Designing a minibinder against an AidA/PixA family protein

The target, an AidA/PixA family protein from Xenorhabdus bovienii: MSNTFNILIGIDVDAIAEYNQFSSNMQAPKLIDPTLNPIHMLTYNGKSVTDNYASSITVSPVSKDDVILWSGVSLSPVNSPYSALITSFKADDPLIISYNLDSLLSVQGSKPVPYSDAGGNRTVTMVPFNYWQATVKAAPDSPVNIGYTGKFTLYNKDKLLGYCQWKYTLILKSN

The starting binder, 72 residues long: VAMYNYIDFDDLSPQDQKGYKKEILEDLEDLQKMLKEVDPKTEAGRERKKHIENNIRISEDALERVLKAMAQ

Computed backbone of the complex, before any changes:
């Protein structure tokens, strides 16, 4: 059975909004100031995130047919009006990924979210959820560095504030 | 590829509508190339083909929506 590596991307939306780290032009999204360190990546299956503005993440050990899933969540204090939606997630150089890793595709799904209503009844709501998926085509002989650009939209409640982007490196290792 | 099904193009400026149209067309070109490269004779290839086809459908629906928004 192939392994699945989940990468959770946490976006500190309040910091991004407070420091105006967005643009009004979707063709020129604001490159997030790395000194704010507002974007964090977490994985499991024996991986640690090496975080200097969350600039890289290592996924190991990978084998052919293993799956990597990226998903995003807004990190916000209680009652924050801000949120972010990752709208695009692409490798910077498609030639580098074509040997070891498939190009990312968006995949739609849902997550169960439990809660207690005002009457104390426990229920589960299926919340729509999207992620990006890539399959390992070949285990790397030595570490492979793959640069990515993610783009996201920033909202205040239901109002679009603007456009943002960030860059990260994925490091694939077979051992 | 982009997650266009969550974008409300009617609320965007004409400049952003044009920008998204350009991105959608570029994504559709990339997706058609991916579709030609996938091996439909393996289970992994058939599963990936389904994901590519879904991304194409989302992008084609988005193209229709952005063109309609631009026509207003």
């Amino acid at each position: 059975m192939s392994n699945t590596f989940n990468i959770l991307i946490g976006i500190d939306v309040d910091a991004i909004a407070e420091y105006n780290q967005f643009s009004s032009n979707m063709q020129a999204p604001k490159l997030i100031d790395p000194t704010l360190n507002p974007i964090h990546m977490l994985t499991y299956n024996g991986k640690s995130v090496t975080d200097n503005y969350a600039s890289s993440i290592t996924v190991s050990p990978v084998s052919k047919d293993d799956v990597i899933l990226w998903s995003g969540v807004s990190l916000s204090p209680v009652n924050s009006p801000y949120s972010a939606l990752i709208t695009s997630f692409k490798a910077d150089d498609p030639l580098i990924i074509s040997y070891n890793l498939d190009s990312l595709l968006s995949v739609q799904g849902s997550k169960p979210v439990p809660y207690s209503d005002a009457g104390g009844n426990r229920t589960v709501t299926m919340v729509p959820f999207n992620y990006w998926q890539a399959t390992v085509k070949a285990a790397p002989d030595s570490p492979v560095n793959i640069g990515y650009t993610g783009k996201f939209t920033l909202y205040n409640k239901d109002k679009l504030l603007g456009y943002c982007q960030w860059k990260y490196t994925l490091i694939l290792k077979s051992n | 590829v982009a997650m266009y099904n969550y974008i409300d193009f009617d609320d965007l400026s004409p400049q952003d509508q044009k920008g998204y149209k350009k991105e959608i067309l570029e994504d559709l070109e990339d997706l058609q190339k991916m579709l030609k490269e996938v091996d439909p004779k393996t289970e992994a290839g058939r599963e990936r083909k389904k994901h590519i086809e879904n991304n194409i459908r989302i992008s084609e629906d988005a193209l229709e929506r952005v063109l309609k928004a631009m026509a207003q």

The site is a set of target strands bordered by loops at S24 to Q27 and D102 to L104. The binder's N-terminal loop lies against target L85, T87, N130 and W132. Its first helix runs past target M26, Y163, K151 and K90, and its second follows target D102 to V107.

All structures and binding effects here are computed predictions, not experimental measurements. Each variant is compared with the parent sequence, meaning the best design so far.

Q: With Y6T/E23I, is binding to the target tightened or loosened?

A: Loosened, the prediction says. In the binder's loop, threonine at 6 still touches target L85 but loses the tyrosine's packing and hydrogen bond with target N130. In helix 1, isoleucine at 23 stays against target M26 but cannot replace the salt bridge to target K151. Either loss could be responsible.

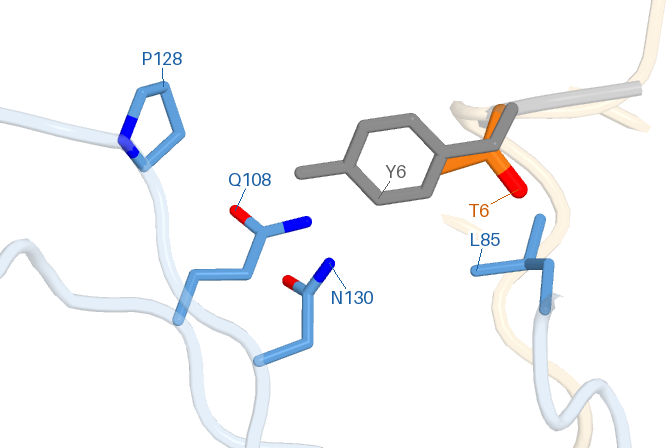
Y6T near target L85 and N130, with the old side chain gray, the new one orange and target residues blue. Throughout, dashed lines are the polar contacts of just the one model drawn; the description keeps to bonds found in a majority of the models.

Q: What does Y20W/E53L do to binding?

A: It strengthens predicted binding. Tryptophan at 20 in helix 1 keeps the tyrosine's contacts with target M26 and Y163, and its larger ring also reaches target T87. Position 53 in helix 2 has no lasting target contact before or after, so the tryptophan is the likelier cause, though it is not tested alone. This variant becomes the parent sequence.

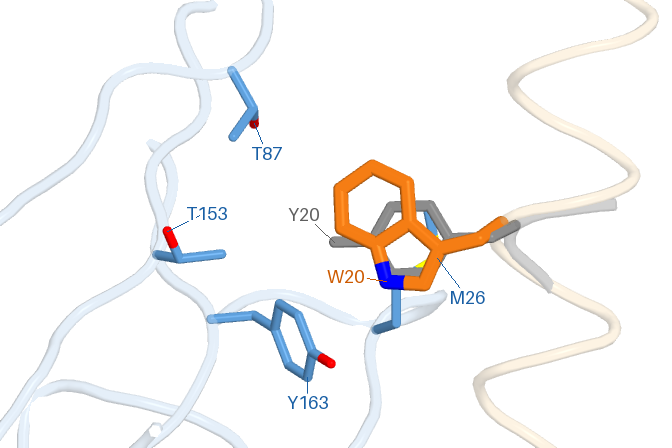
Y20W among target M26, T87, T153 and Y163.

Q: May I ask whether V1I/I7V/A44Y/R48P is bad news for binding?

A: Yes, very bad news in the model. Binder R48 pairs with target D102, hydrogen bonds to the target S103 backbone and rests on target L105. Proline gives up nearly all of this and may also distort helix 2. The new hydrogen bond from binder Y44 to target D102 does not rescue the variant, while loop positions 1 and 7 make faint contacts at most.

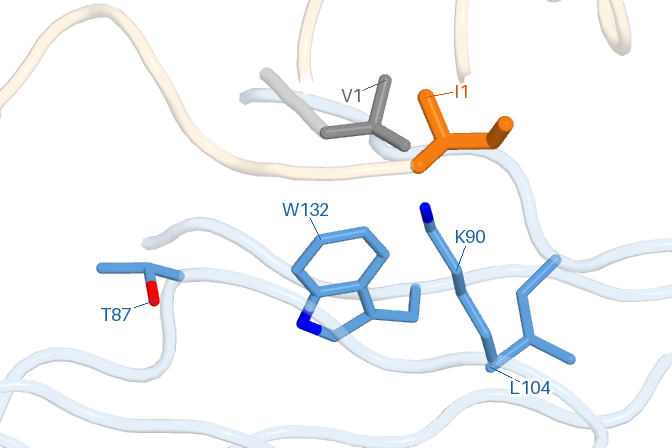
V1I near target T87, K90, L104 and W132.

Q: Does M3N/A44K tighten or loosen binding?

A: Seemingly neither, as modelled. Asparagine at 3 keeps the methionine's contacts with target N130 and W132, loses target L85 and gains a backbone hydrogen bond with target T87, perhaps an even trade. Lysine at 44 only grazes target D65. The parent sequence stays.

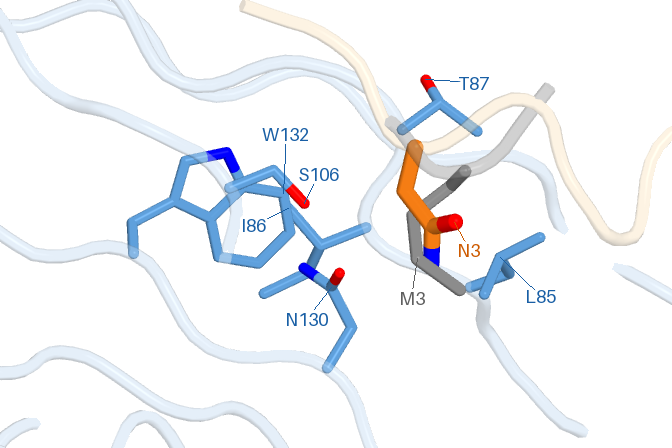
M3N near target L85, T87, N130 and W132.

Q: What does V1A/L12S/W20Y/I52Q do to binding?

A: It weakens predicted binding. Returning to tyrosine at 20 keeps target M26 but here loses target T87 and Y163. Glutamine at 52 in helix 2 still meets target L105, though a polar amide is probably a poorer partner for leucine than isoleucine is. The smaller loop residues at 1 and 12 also lose light contacts.

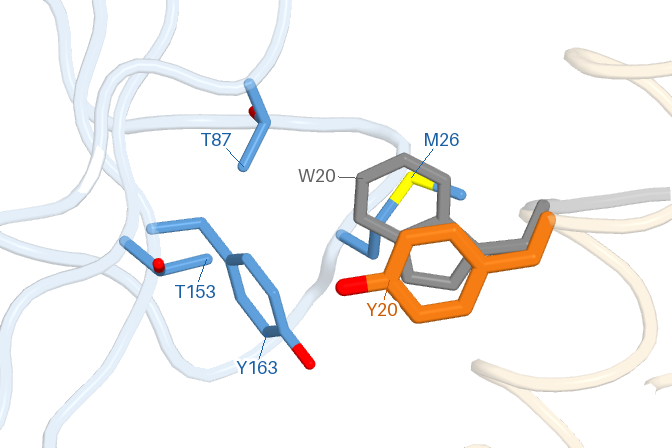
W20Y near target M26, T87 and Y163.

Q: Is I7V/L31M bad news for binding?

A: Yes, it is predicted to be. Valine at 7 loses a faint contact with target Y155, while methionine at 31 in helix 1 sits more fully against target L105 than leucine does. These contacts do not readily explain the decline.

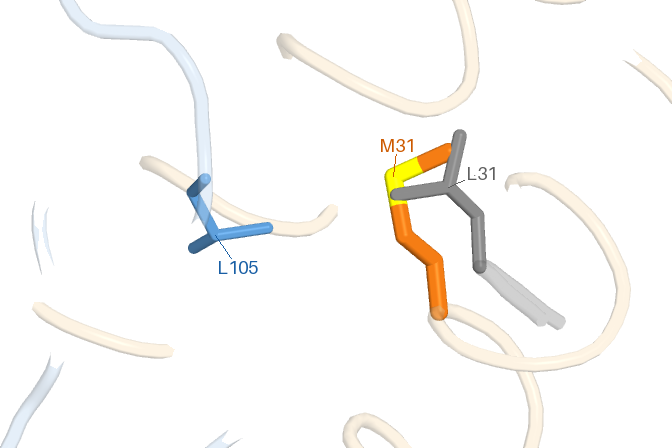
L31M beside target L105.

Q: With L31K/A44L, is binding tightened or loosened?

A: Neither, by the look of the model. Lysine at 31 leans on target L105, presumably through its hydrocarbon stem, and leucine at 44 reaches target D65. Binder D27, however, loses its salt bridge to target K90, so gains and losses may cancel.

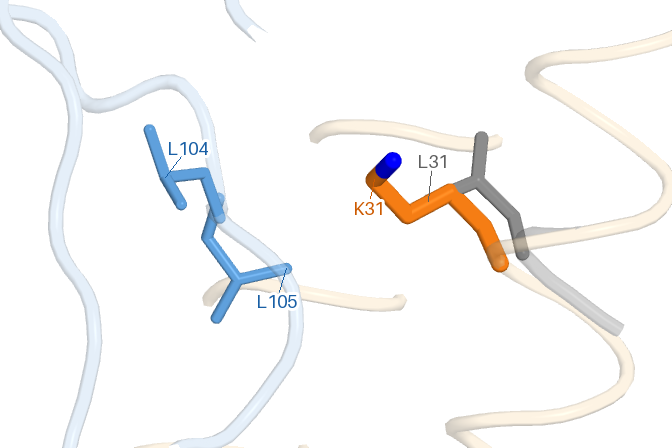
L31K near target L104 and L105.

Q: What does A2Y/Q15A/G19L/M34Y do to binding?

A: It greatly weakens predicted binding. Binder Y2 gains contact with target T87 and S88, and binder L19 with target Q27. But position 34 loses target L105, position 15 loses its light contacts, and binder D16 no longer hydrogen bonds to target M26 or Y163. The added bulk may push helix 1 out of place.

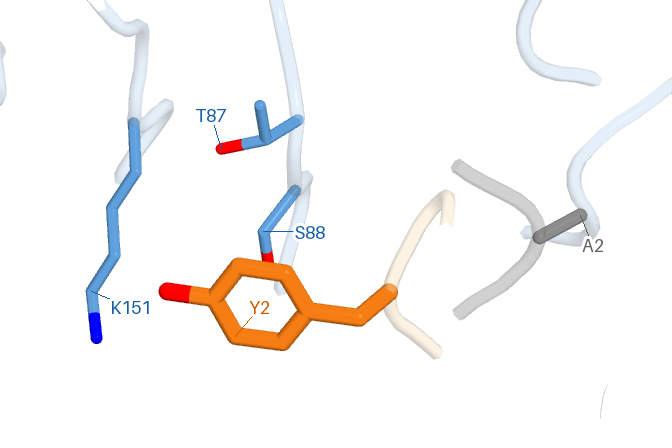
A2Y near target T87, S88 and K151, with the old binder laid onto the new pose.

Q: Would E26Y/N55Q be bad news for binding?

A: Yes, according to the model. Binder N55 in helix 2 hydrogen bonds to the target S106 backbone. Glutamine, one carbon longer, lies against target L105 without making that bond, which suggests that length matters here. Tyrosine at 26 in helix 1 adds a contact with target K90, yet the pair still falls short.

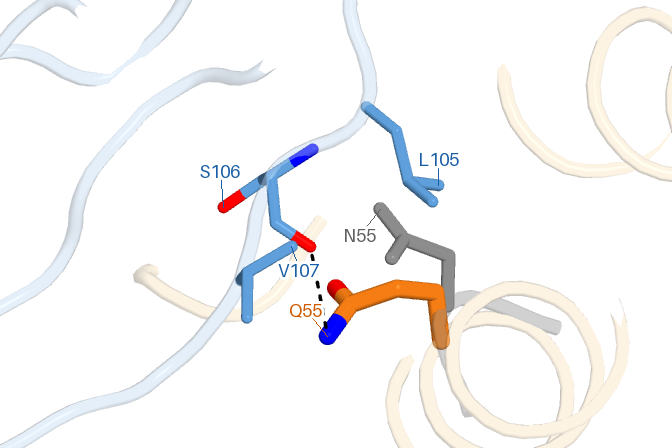
N55Q beside target L105, S106 and V107.

Q: With N5Q/K22Y, is binding tightened or loosened?

A: Seemingly neither, in the prediction. Loop position 5 brushes target Q108 with either amide, and position 22 in helix 1 loses only a glancing contact with target Q27. Both appear peripheral.

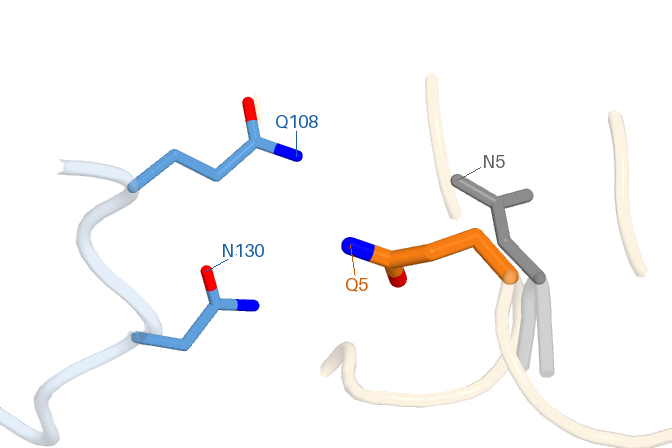
N5Q near target Q108 and N130.

Q: What does Y6L/A44N do to binding?

A: Nothing notable; predicted binding holds steady. Leucine at 6 covers target L85 as tyrosine does, so the ring seems dispensable in this parent sequence. Asparagine at 44 adds a hydrogen bond to target D65 with no evident net benefit.

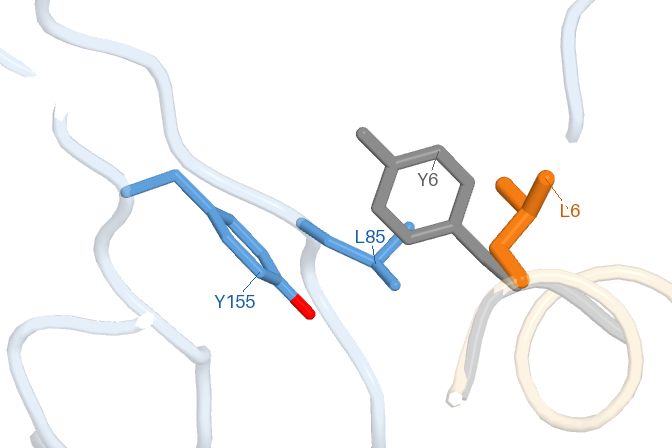
Y6L near target L85 and Y155.

Q: May I ask whether A2G/M3N/Y6L/D16N is bad news for binding?

A: No, the model makes it good news. Binder N3 gains a backbone hydrogen bond with target T87, binder V1 gains one to target W132, and binder L6 keeps target L85. Glycine at 2 may let the loop settle against the strand. In helix 1, N16 trades the aspartate's hydrogen bond with target Y163 for one to the target S24 backbone, keeping the bond to target M26.

M3N and Y6L each appear in a neutral variant above, which points to A2G, D16N or the combination. All four mutations enter the parent sequence.

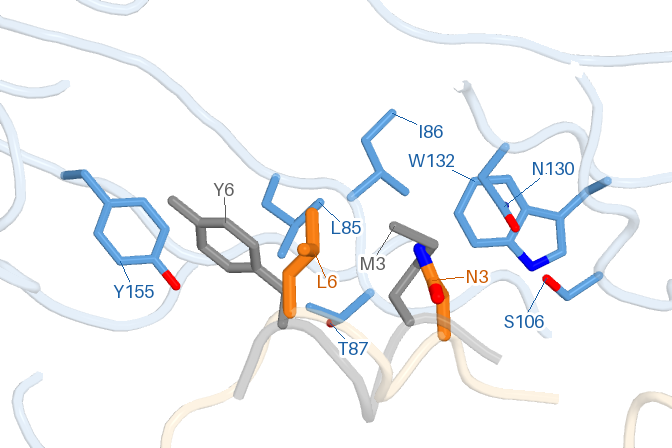
M3N and Y6L near target L85, T87, N130 and W132.

Q: With L12E/E23P/N55H/I58D, is binding tightened or loosened?

A: Much loosened, by the look of the prediction. Aspartate at 58 in helix 2 loses the isoleucine's contact with target Q108. Proline at 23 probably disturbs helix 1, where W20 loses target T87. Histidine at 55 preserves the asparagine's contacts and glutamate at 12 gains a hydrogen bond to target Y163, so these two are less obvious suspects.

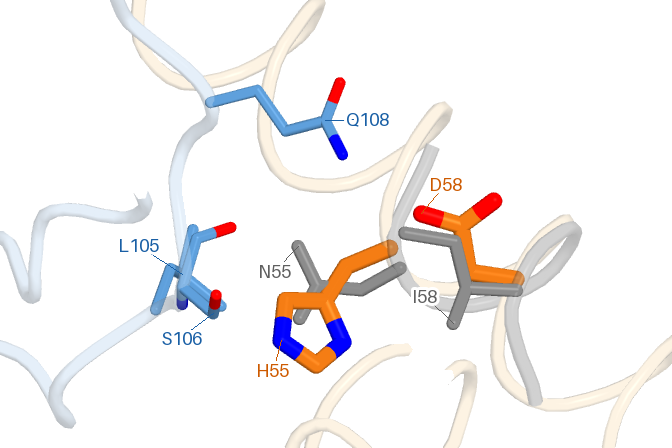
N55H and I58D near target L105, S106 and Q108.

Q: What does E23M/A44K do to binding?

A: Nothing notable, as computed. In this parent sequence E23 only skims the target, so methionine has no steady salt bridge to break, and it settles against target M26 and S88. Lysine at 44 remains at the fringe near target D65.

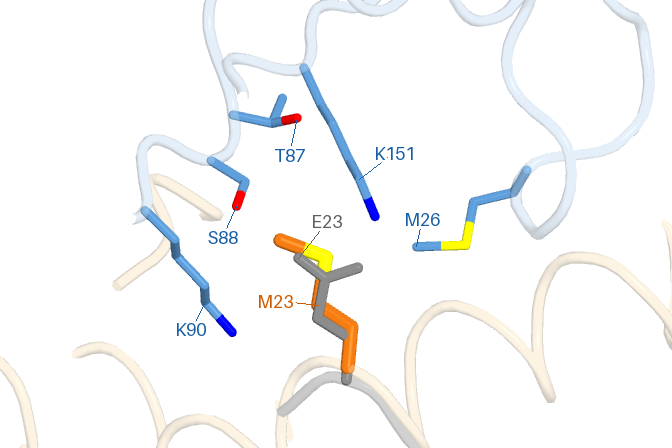
E23M near target M26, S88, K90 and K151.

Q: Is G2I/I58P bad news for binding?

A: Yes, that is the prediction. Isoleucine at 2 presses on target T87, but the backbone hydrogen bonds from binder V1 to target W132 and from binder N3 to target T87 disappear. Proline at 58 loses target Q108 and may strain helix 2. Either mutation could account for the result.

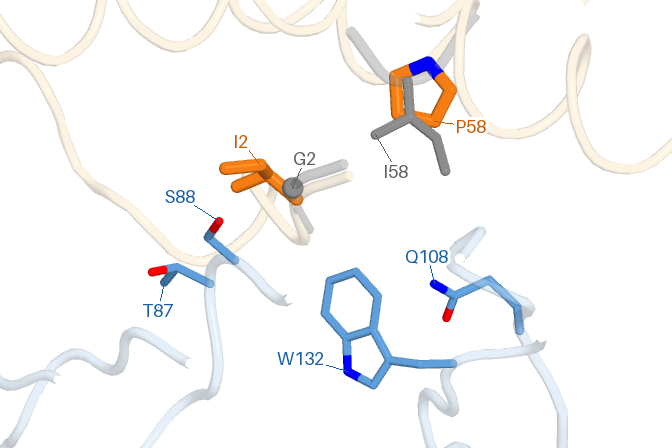
G2I and I58P near target T87, S88, Q108 and W132.

Q: Does V1I/G2L/L12K/R48Y tighten or loosen binding?

A: It loosens predicted binding sharply. Binder position 1 loses its backbone hydrogen bonds to target F89 and W132, so the loop again suffers when a bulky residue replaces G2. Tyrosine at 48 keeps the arginine's packing and its bond to target S103, but has no charge to pair with target D102. Lysine at 12 loses light contacts with target L160 and Y163. The blame cannot be assigned to any one mutation.

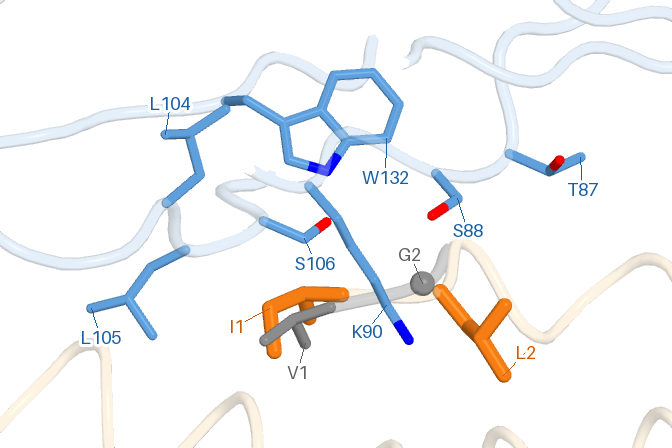
V1I and G2L near target T87, S88, L104 and W132.

Q: What does N3M/N16D/H51Q/D61S do to binding?

A: It weakens binding in the model. Aspartate at 16 regains the hydrogen bond to target Y163 but loses the one to target S24. Methionine at 3 keeps the backbone bond to target T87, though not the packing there. In helix 2, glutamine at 51 exchanges the histidine's contacts with target L105 and V107 for a hydrogen bond to target Q133, possibly a poor trade. Position 61 stays off the interface.

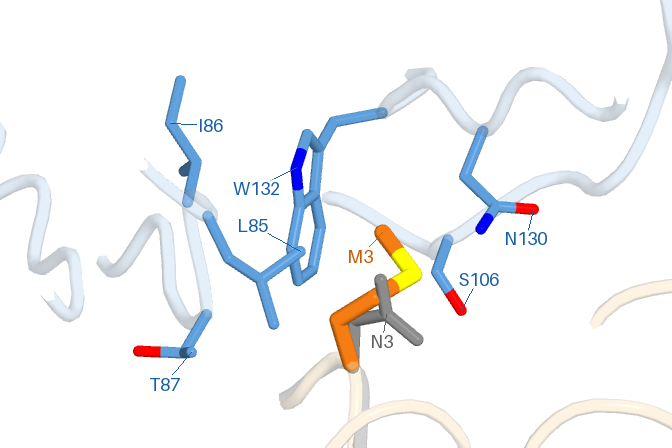
N3M near target T87, S106, N130 and W132.

Q: Would L12V/A44K be bad news for binding?

A: No, it is predicted to be good news. Valine at 12 grazes target L160 and Y163 as leucine does, and lysine at 44 only brushes target S2 and D65, so their own contacts explain little. The effect may be indirect: binder V1 now meets target L104, and binder N3 trades packing for hydrogen bonds to target S106 and N130. A44K appears in two neutral variants, which hints at L12V without isolating it. Both mutations are kept.

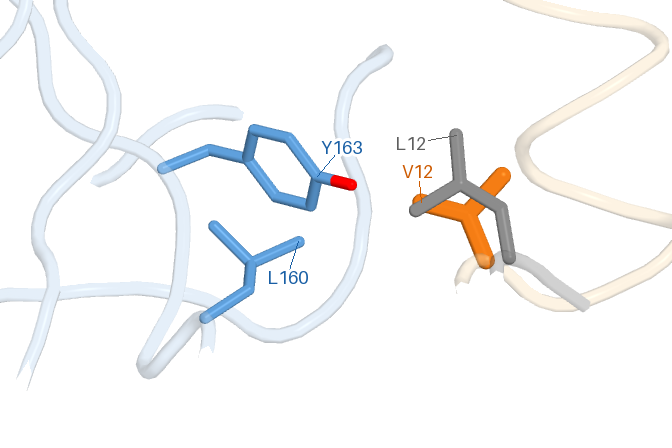
L12V near target L160 and Y163.

The best design overall carries A2G/M3N/Y6L/L12V/D16N/Y20W/A44K/E53L. It is predicted to bind far better than the starting binder, and its interface is modelled with confidence.

Its sequence: VGNYNLIDFDDVSPQNQKGWKKEILEDLEDLQKMLKEVDPKTEKGRERKKHILNNIRISEDALERVLKAMAQ

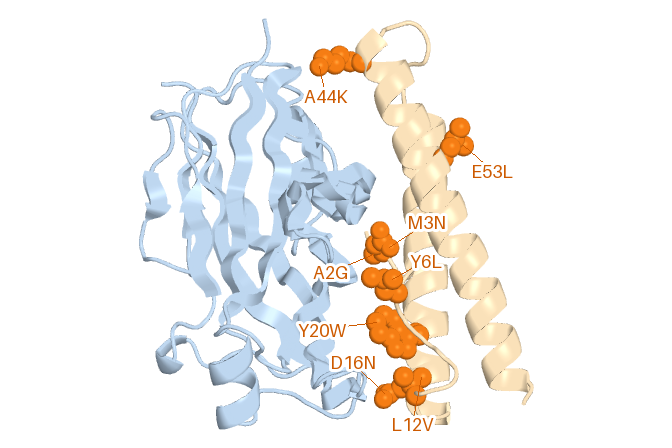
The final complex, with the target pale blue, the binder pale orange and side chains that differ from the start as orange spheres.

For this target, the predictions favor an N-terminal loop whose backbone bonds to target F89, W132 and T87 through binder positions 1 and 3. The best version has glycine at 2, asparagine at 3 and leucine at 6 over target L85. In helix 1 they favor asparagine at 16 facing the backbone of target S24 and M26, and tryptophan at 20 spanning target M26, T87 and Y163. Acids at 23 and 27 pair with target K151 and K90, although neutral variants do without one bridge or the other.

In helix 2 they favor arginine at 48 against target D102, histidine at 51 and isoleucine at 52 over target V107 and L105, asparagine at 55 for the target S106 backbone, and isoleucine at 58. Position 44 accepts varied side chains, while position 12 fares best in variants that keep it aliphatic. The things to avoid, all inferred from variants with several mutations, are proline in the helices, bulk at position 2, polar replacements at 12 or 52, and loss of the positive charge at 48.